The target is ribonuclease VapC, the RNA-cutting toxin of a bacterial toxin-antitoxin pair, and the binder is a small designed protein of strands and helix. The site poses a mixed chemical problem. Part of it is greasy and uneven: a proline-rich loop, small alanines, and a few leucine and isoleucine side chains. Threaded through this are acids and arginines that lose water when covered and need a partner in return. A good binder has to fill the greasy parts snugly and answer the charges.

Every structure here is a model, and every verdict on binding is a computed estimate, not a laboratory measurement.

Target sequence: MIFFDTSVLIAASSPHHASHEACLDRLAAADVRGGACAAHSLAEMYSVFTRIPPPFRIPPAAALQIAQHTSKRFTVVTLTAAEQLAVIRDLAGRELGGGMTCDALIAACARKARATRLYTLNRKHFCKVAPDLTPRIFEP
Starting binder sequence: MLIETLNIDPNLKAELFEKDGYIHVLLFAWDPNNPDNVVLIIYEAVKDDDKAKEKIEKVIEKMKKIGEKYLKRVEEYRKEQ

Predicted starting complex, target first:
């Protein structure tokens, strides 16, 4: 199962993105072999698409369609409240937080799904919040 | 607000939305071997000015080529299974 961070999903939908073609190629492989993402990534995609500066700001109705189709296309992995709290407890114990919190939740979803590969444009962040996944974390 | 739907071919569709002075173009692609699921979603935006129609046509042609290339790439991966 190939797991995708939000950054890869956004870039794959954005032809102007420098990593667009690389991200698309990884999604094409996942369309055949099985792809997954975190449930939080659907909300994060919607948030990003509806608030980025013009001209790339997407109308809410269109951003909803992107999230809906992504949720049908891939296995969507969720965390229970207890699982989310465990992630937060681990971050606190390692004095990590801030913007890396969402990356840690996505990494926990990838671990839960037993993903063989996690693709992200932010490998440094993911290796920091989930060092156990380092051999499975790749940039596209 | 959705203002137009363009059926480019059986596996490619574009939807046009107007908002905040831009025309937003979404292109969807379906895998012929799995027609229930969209396997590509890409977007572009064009300023809604007197040149918009011409720019939209060029953007749709570019997005169509991306969609066609993507579907071919999916098929190549399928053959490698």
């Amino acid at each position: 199962m190939i797991f995708f961070d939000t950054s890869v999903l956004i870039a794959a939908s954005s032809p102007h993105h420098a990593s667009h073609e690389a991200c698309l190629d990884r999604l094409a492989a996942a369309d055949v072999r099985g792809g997954a993402c975190a449930a939080h990534s659907l909300a994060e995609m919607y948030s990003v698409f509806t608030r980025i500066p013009p001209p790339f700001r997407i109308p809410p109705a269109a951003a909803l369609q992107i999230a809906q189709h992504t949720s049908k296309r891939f296995t969507v992995v969720t965390l229970t409240a207890a699982e989310q709290l465990a992630v937060i407890r681990d971050l606190a114990g390692r004095e990590l937080g801030g913007g890396m919190t969402c990356d840690a939740l996505i990494a926990a979803c990838a671990r839960k799904a037993r993903a063989t590969r996690l693709y992200t444009l932010n490998r440094k962040h993911f290796c920091k919040v989930a060092p156990d996944l380092t051999p499975r974390i790749f940039e596209p | 607000m959705l203002i137009e739907t363009l059926n480019i071919d059986p596996n490619l569709k574009a939807e046009l939305f107007e908002k905040d002075g831009y025309i937003h173009v979404l292109l969807f692609a379906w895998d012929p071997n799995n027609p229930d699921n969209v396997v590509l979603i890409i977007y572009e935006a064009v300023k809604d000015d007197d040149k918009a129609k011409e720019k939209i046509e060029k953007v749709i042609e570019k997005m169509k080529k991306i969609g066609e290339k993507y579907l071919k790439r999916v098929e190549e991966y399928r053959k490698e299974q």

In the starting model, the binder's strands cover the target's proline loop (Pro54, Pro55, Pro59), Ser13, and the helix carrying Ala62, Gln65 and Ile66. The binder's long helix lies against target Leu24, Asp25, Ala28 and Val32. Each round below tests one or more replacements on the working design, which changes only when predicted binding improves.

## Round 1: R73Y/Y77L

Two neighbours on the binder's helix were replaced, R73Y and Y77L, and predicted binding was reduced, so the working design stayed as it was. Arg73 had formed a salt bridge with target Asp25, and Tyr77 had hydrogen-bonded to the same acid while covering Ala28, Ala29, Val32 and Arg33. Tyr73 still touched Asp25 and Ala28, but Leu77 kept only Ala28. A likely reason is that Asp25 lost both of its polar partners.

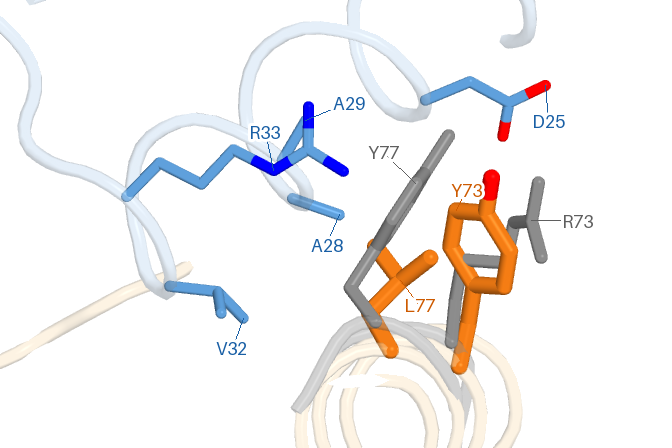
R73Y and Y77L on the binder helix (old side chains gray, new ones orange), with target residues Asp25, Ala28, Ala29, Val32 and Arg33 in blue. Only one of the repeated predictions is pictured each time, with dashes for its possible hydrogen bonds; only those that persist from model to model count as bonds in the text.

## Round 2: H24L/L26Y/Y70K

H24L and L26Y on a central strand were combined with Y70K on the helix. The set ranked worse and was dropped. His24 had hydrogen-bonded to the backbone of target Arg57; Leu24 kept only the contact with Pro59. Tyr26 still met Ala62. Lys70 gained a salt bridge with Asp31 but sat close to Arg73 of the target, and that repulsion between like charges may have contributed. The three effects cannot be separated.

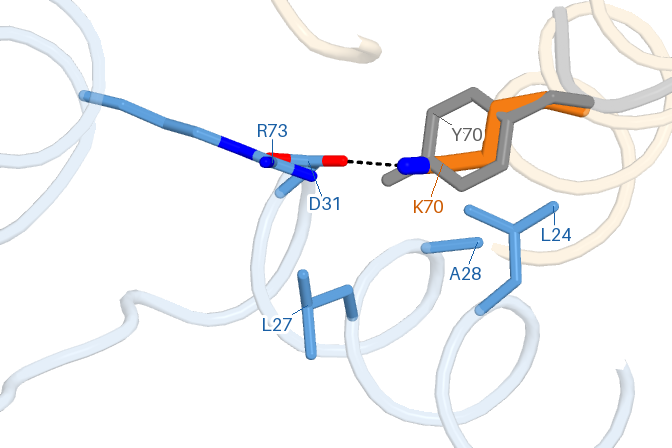
Y70K on the binder helix, with target residues Leu24, Leu27, Ala28, Asp31 and Arg73.

## Round 3: E15M/I41V

This round paired E15M with I41V, on two different strands, and predicted binding was essentially unchanged; the working design was kept. Glu15 had hydrogen-bonded to target Gln65, whereas Met15 rested against it. Val41 kept its backbone hydrogen bond to Ser13 and its contact with Ile66, losing only His69. The shorter side chain probably cost little because most of its surroundings were preserved.

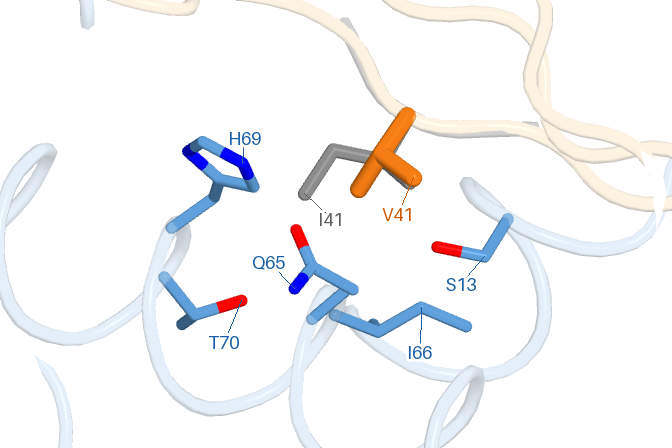
I41V on a binder strand, with target residues Ser13, Gln65, Ile66, His69 and Thr70.

## Round 4: F28L/Y70F

F28L on a strand and Y70F on the helix improved predicted binding together, and both were carried into the working design. Leu28 kept target His69 but let go of Gln65. Tyr70 had hydrogen-bonded to Asp31, Arg73 and the backbone of Leu27 and Ala28; Phe70 gave all that up and kept its contacts with Leu24 and Ala28. Perhaps a purely greasy ring suits that patch better than one with a polar group to satisfy, though F28L may deserve some of the credit.

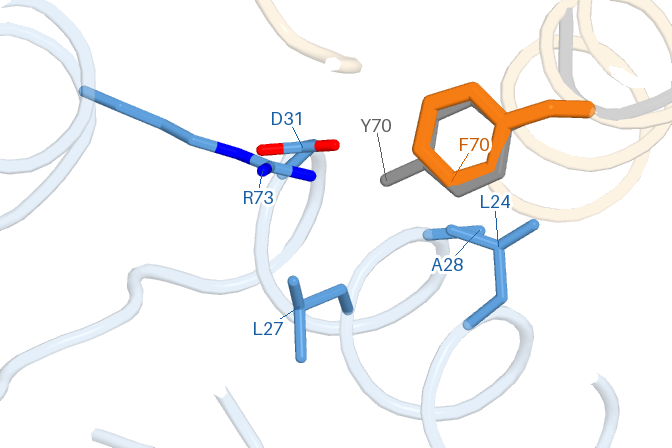
Y70F on the binder helix, with target residues Leu24, Leu27, Ala28, Asp31 and Arg73.

## Round 5: F17Y/R78D

With F17Y on a strand and R78D on the helix, the design ranked worse, and neither was kept. Tyr17 touched the same target residues as Phe17 had: Pro59, Ala61 and Ala62. Residue 78 only grazed Val32 before and after. The contacts therefore do not explain the decline; the switch from positive to negative charge at position 78 is one suspect.

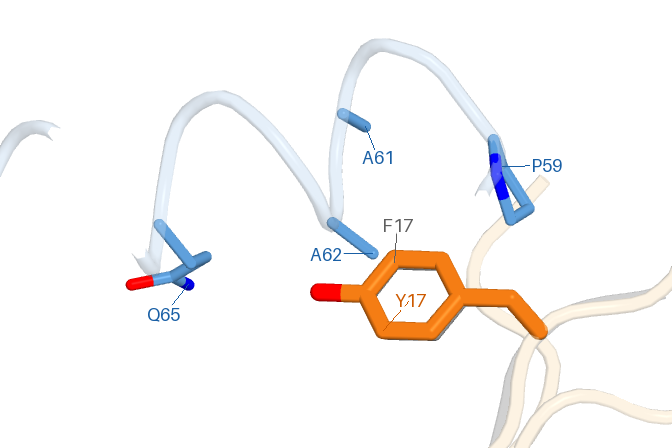
F17Y on a binder strand, with target residues Pro59, Ala61, Ala62 and Gln65.

## Round 6: Y43I/E57K

Y43I, on the strand facing Ser13, was tried with E57K, on the helix and away from the target. Predicted binding did not move appreciably, so the working design stood. Tyr43 had reached Ser13, Ser14, Phe49 and Ile58, with a hydrogen bond to Ser14. Ile43 kept Ile58 and the backbone pairing with Ser13. That surviving greasy contact and pairing may have offset the loss of the larger ring.

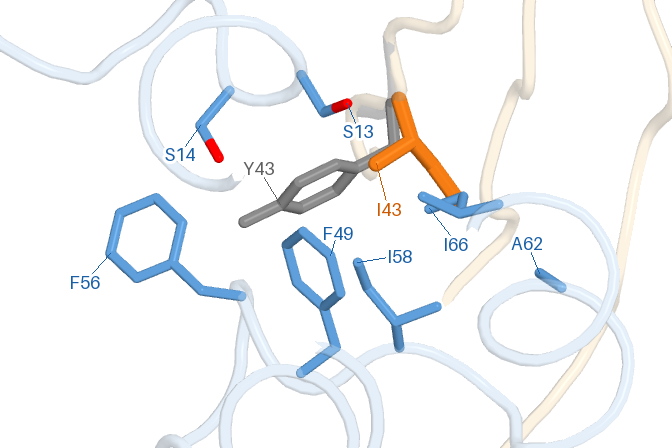
Y43I on a binder strand, with target residues Ser13, Ser14, Phe49, Phe56, Ile58, Ala62 and Ile66.

## Round 7: L26P/F70L/Y77L

L26P on a strand joined F70L and Y77L on the helix, and the modelled interface deteriorated sharply. All three were discarded. Leu26 had nestled against target Ala62, Gln65 and Ile66, but Pro26 held no steady contact. Leu70 kept Leu24 and lost Ala28, while Leu77 lost Asp25 and Val32. Proline fits poorly within a strand, which may account for part of the damage, but the helix changes also cost contacts.

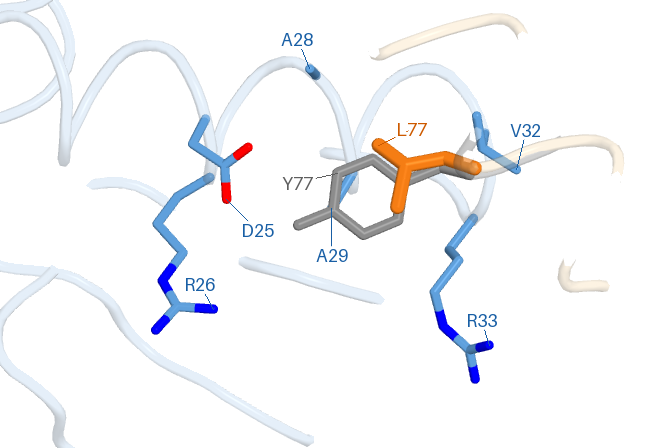
Y77L on the binder helix, with target residues Asp25, Arg26, Ala28, Ala29, Val32 and Arg33.

## Round 8: L26F/R73K

Here the strand replacement L26F came with R73K on the helix. The pair ranked far worse, leaving the working design untouched. Lys73 preserved the salt bridge with target Asp25 and the contact with Ala28. Phe26 reached Ile58 while keeping Ala62 and Ile66, but lost Gln65, and nearby Glu15 lost its hydrogen bond to that same glutamine. The larger ring may crowd its neighbours there.

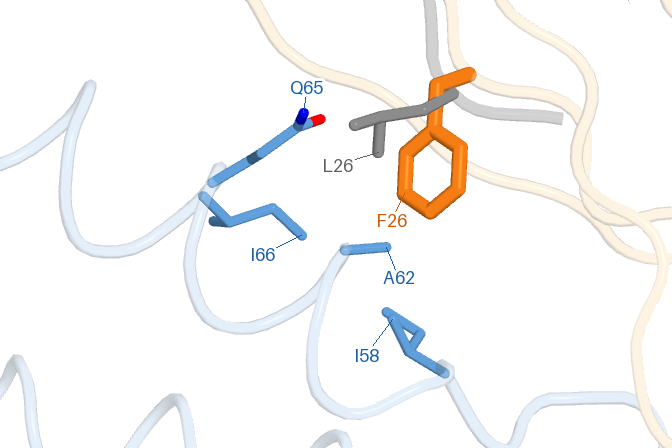
L26F on a binder strand, with target residues Ile58, Ala62, Gln65 and Ile66.

## Round 9: L26F/I42V

L26F returned, this time beside I42V on the neighbouring strand, and the modelled interaction again became much weaker. The working design did not change. Phe26 touched target Ala62 and Ile66 but not Gln65, and Glu15 once more lost its hydrogen bond to Gln65. Val42 kept Pro15 and released Ser13. Crowding by the bulkier ring remains a reasonable inference, with the shortened side chain at 42 a possible second cost.

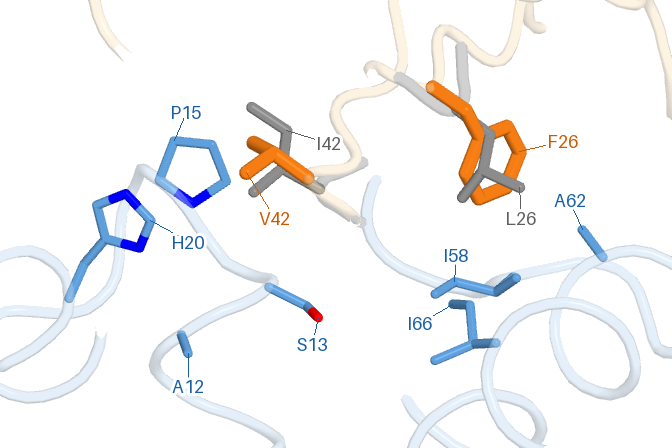
L26F and I42V on binder strands, with target residues Ala12, Ser13, Pro15, His20, Ile58, Ala62 and Ile66.

## Round 10: V74Y/E80M

V74Y and E80M, both on the helix, reduced predicted binding and were set aside. Tyr74 kept target Ala28 and added a hydrogen bond to Asp31. Met80 had no steady contact where Glu80 had formed a salt bridge with Arg33. Farther away, the backbone pairing between Tyr43 and Ser13 disappeared. The gain at Asp31 evidently did not compensate, and the contacts do not settle which replacement was responsible.

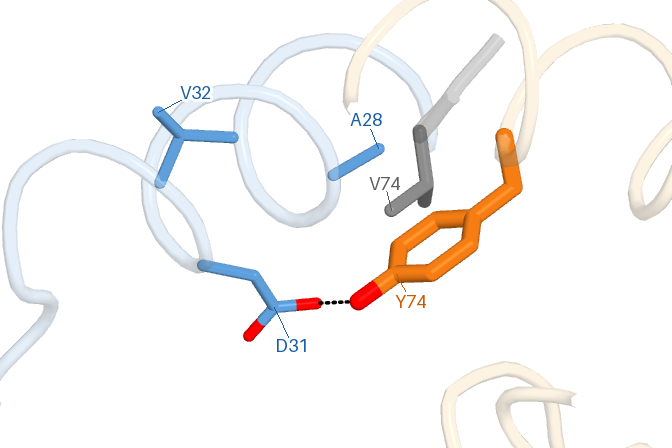
V74Y on the binder helix, with target residues Ala28, Asp31 and Val32.

## Round 11: F17L/L26F

Two greasy strand residues changed together, F17L and L26F, and the result ranked worse than the working design, which was retained. Leu17 only grazed target Pro59 and Ala62, where Phe17 had sat firmly against both and Ala61. Phe26 met Ile58 and Ala62 but lost Gln65 and Ile66. Losing the flat ring at 17 probably thinned the cover over the proline, while position 26 again carried a ring in place of leucine.

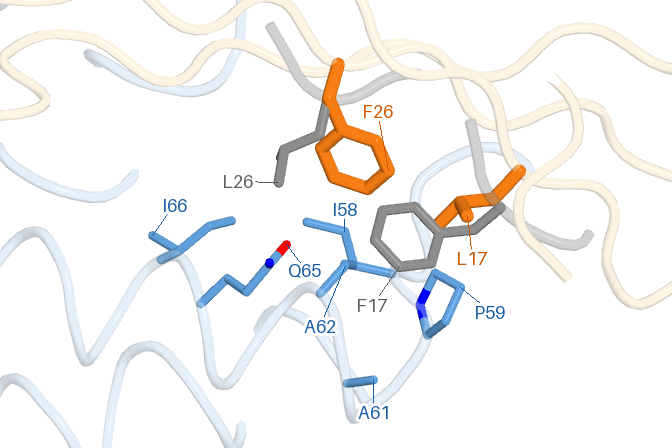
F17L and L26F on binder strands, with target residues Ile58, Pro59, Ala61, Ala62, Gln65 and Ile66.

## Round 12: F17Y/I41P/Y77E

F17Y and I41P, on strands, were joined by Y77E on the helix. Predicted binding fell steeply, and the set was rejected. Tyr17 gained a hydrogen bond to target Gln65. Glu77 exchanged the bond to Asp25 for a salt bridge with Arg33. Pro41 kept its backbone hydrogen bond to Ser13 but lost His69. Since proline is a poor strand former, I41P is a plausible culprit, though this round does not isolate it.

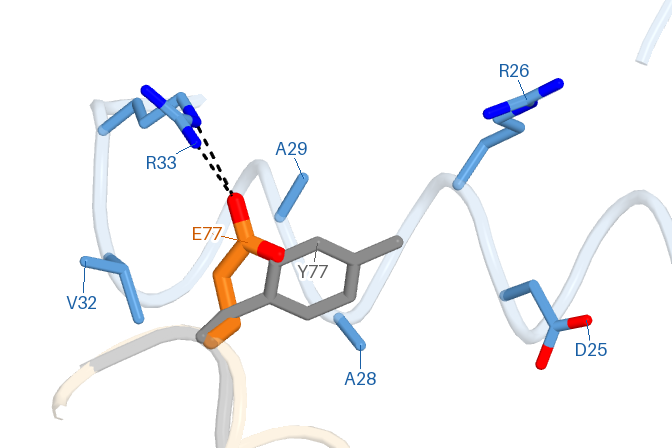
Y77E on the binder helix, with target residues Asp25, Arg26, Ala28, Ala29, Val32 and Arg33.

## Round 13: K19Y/Y43I

Strand replacements K19Y and Y43I made the design rank better, and both entered the working design. Lys19 had touched target Pro59 and Pro60; Tyr19 covered those and also Arg57 and Ile58, while neighbouring Asp20 gained a salt bridge with Arg57. Ile43 kept Ile58 and the backbone pairing with Ser13. An aromatic ring against prolines is a natural match, so Tyr19 may have helped, but the pair was not separated.

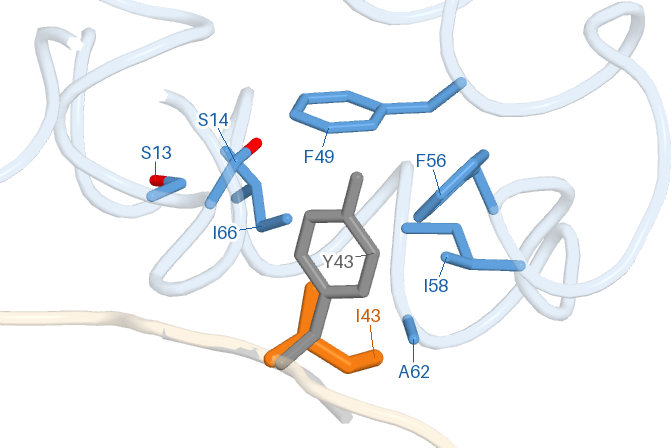
Y43I on a binder strand, with target residues Ser13, Ser14, Phe49, Phe56, Ile58, Ala62 and Ile66.

## Round 14: D20E/Y77E

D20E in a loop and Y77E on the helix left predicted binding about level, so neither was adopted. Glu20 maintained the salt bridge with target Arg57. Glu77 gave up Asp25 and Ala28 but kept Ala29 and Val32 and formed a salt bridge with Arg33. One charged partner may have been traded for another at little net cost.

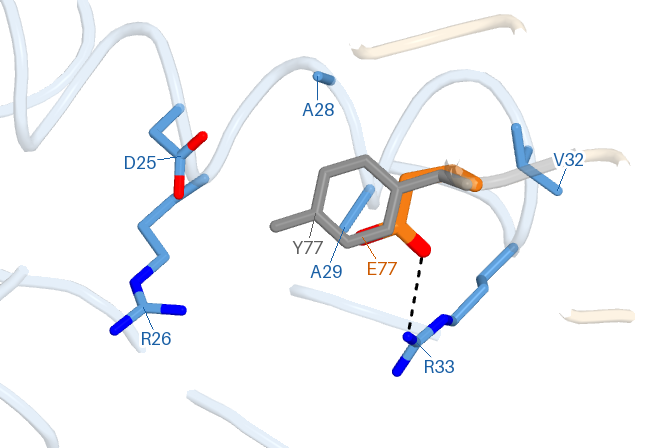
Y77E on the binder helix, with target residues Asp25, Arg26, Ala28, Ala29, Val32 and Arg33.

## Round 15: Y19V/I43Y/Y77Q

Y19V and I43Y on strands, with Y77Q on the helix, made the modelled interaction far weaker, and the working design held. Val19 kept only target Pro59. Tyr43 regained Ser13, Ser14 and Phe49 and added His16. Gln77 lost Asp25, and Arg73 lost its salt bridge with that acid. The small valine probably uncovered much of the proline loop, although the other two changes may share the blame.

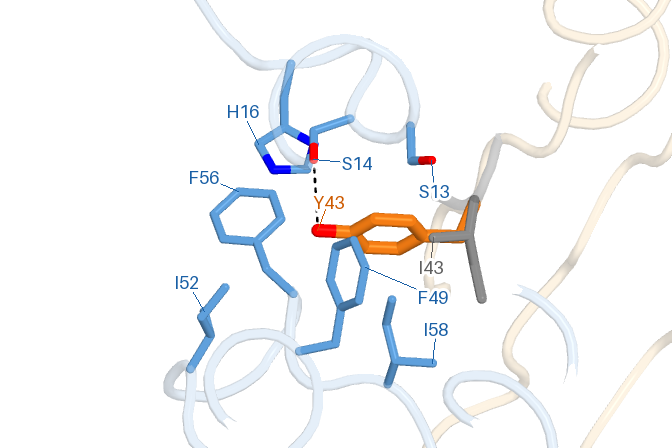
I43Y on a binder strand, with target residues Ser13, Ser14, His16, Phe49, Ile52, Phe56 and Ile58.

## Round 16: F17Y/E44M/V74L

F17Y and E44M on strands, plus V74L on the helix, improved predicted binding, and all three were carried forward. Tyr17 kept target Pro59 and Ala62 and added a hydrogen bond to Gln65. Met44 settled against Pro15, which Glu44 had merely brushed. Leu74 grazed Ala28, Asp31 and Val32. Swapping a charged side chain for a greasy one beside proline is a sensible source of gain, but the credit belongs to the set.

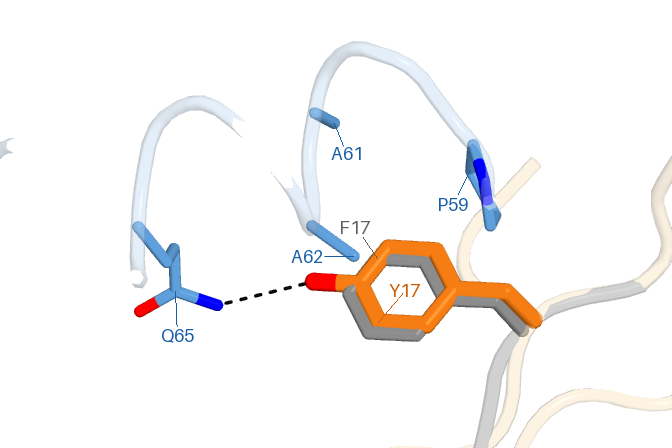
F17Y on a binder strand, with target residues Pro59, Ala61, Ala62 and Gln65.

## Round 17: D20W/I42W/Q81E

Two tryptophans, D20W in a loop and I42W on a strand, came with Q81E at the binder's end. The design ranked far worse, and the set was abandoned. Trp42 gained target His20, Leu24 and a hydrogen bond to the backbone of Ala12. Trp20 touched Pro54 but gave up the salt bridge with Arg57, and Glu81 still met Val32. Leaving Arg57 without its acid may have hurt; the added contacts at 42 plainly did not rescue the design.

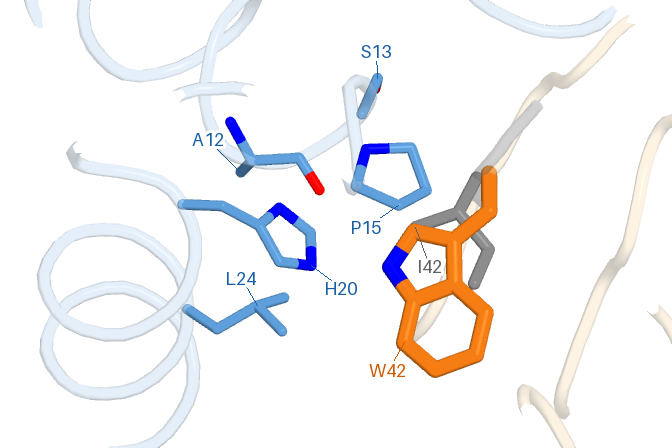
I42W on a binder strand, with target residues Ala12, Ser13, Pro15, His20 and Leu24.

## Round 18: Y17F/R78Y

Y17F on a strand and R78Y on the helix produced no clear change in predicted binding, and the working design was kept. Phe17 lost the hydrogen bond to target Gln65 but still covered Pro59 and Ala62. Tyr78 rested on Val32, as Arg78 had. The shared ring at 17 probably matters more than its hydroxyl.

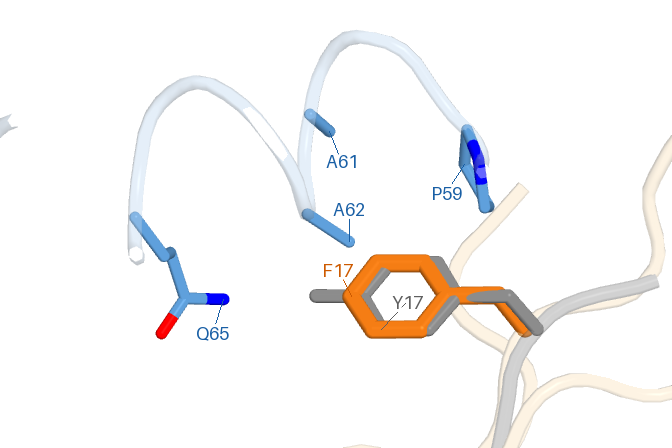
Y17F on a binder strand, with target residues Pro59, Ala61, Ala62 and Gln65.

## Round 19: L40V/I43V/L74V

Three greasy residues were trimmed, L40V and I43V on a strand and L74V on the helix, and predicted binding was reduced. The replacements were not kept. Val40 lost target Leu24, its only steady contact. Val43 preserved Ile58 and the backbone pairing with Ser13, while Val74 sat more firmly on Ala28. The shorter side chain at 40 probably left a gap, though the round cannot prove that it was decisive.

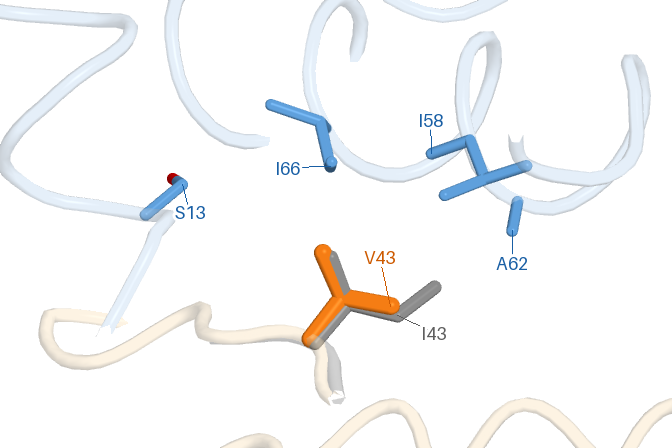
I43V on a binder strand, with target residues Ser13, Ile58, Ala62 and Ile66.

## What this target wants from a binder

The best design overall is the one set in round 16. It combines F17Y, K19Y, F28L, Y43I, E44M, Y70F and V74L, and its predicted binding is far better than the starting design's.

Final binder sequence: MLIETLNIDPNLKAELYEYDGYIHVLLLAWDPNNPDNVVLIIIMAVKDDDKAKEKIEKVIEKMKKIGEKFLKRLEEYRKEQ

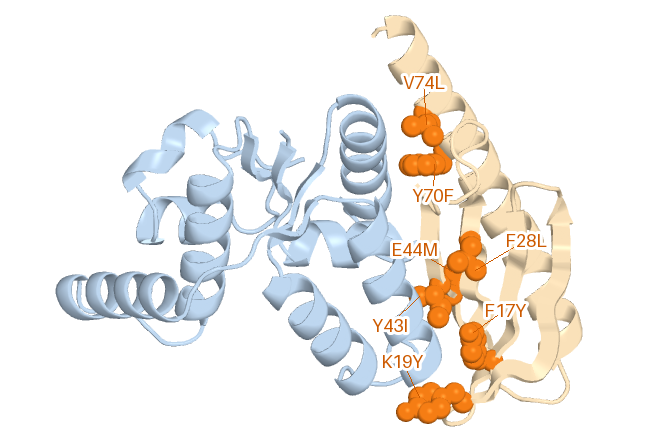
The whole final complex, with the target pale blue, the binder pale orange, and the side chains that differ from the start as orange spheres.

Over the proline loop, the predictions favor aromatic rings at binder positions 17 and 19. Phenylalanine and tyrosine look nearly interchangeable at 17, while leucine there and valine at 19 appeared only in sets that lost ground. An acid at 20 is favored opposite target Arg57: glutamate served about as well as aspartate, and tryptophan came with a heavy loss.

Position 26 carries the clearest warning. Leucine is favored beside Ala62, Gln65 and Ile66; every set that put phenylalanine, tyrosine or proline there ranked worse, though always with other changes present. Along the next strand, medium-sized greasy side chains are favored: leucine at 40, isoleucine at 42, and isoleucine at 43, where tyrosine was also tolerated earlier. Valine was tolerated at 41, whereas proline there accompanied a steep loss. Methionine at 44 suits Pro15, on the evidence of one successful set.

On the helix, the predictions favor phenylalanine at 70 against Leu24 and Ala28, and arginine at 73 to pair with Asp25. Position 77 seems to want a side chain that can answer a nearby charge: tyrosine for Asp25, or possibly glutamate for Arg33. Leucine and glutamine there appeared only in weaker designs.

The broader lesson is to match size and charge before adding bulk. Extra contacts did not reliably bring better predicted binding, and replacements tested together leave their individual effects uncertain.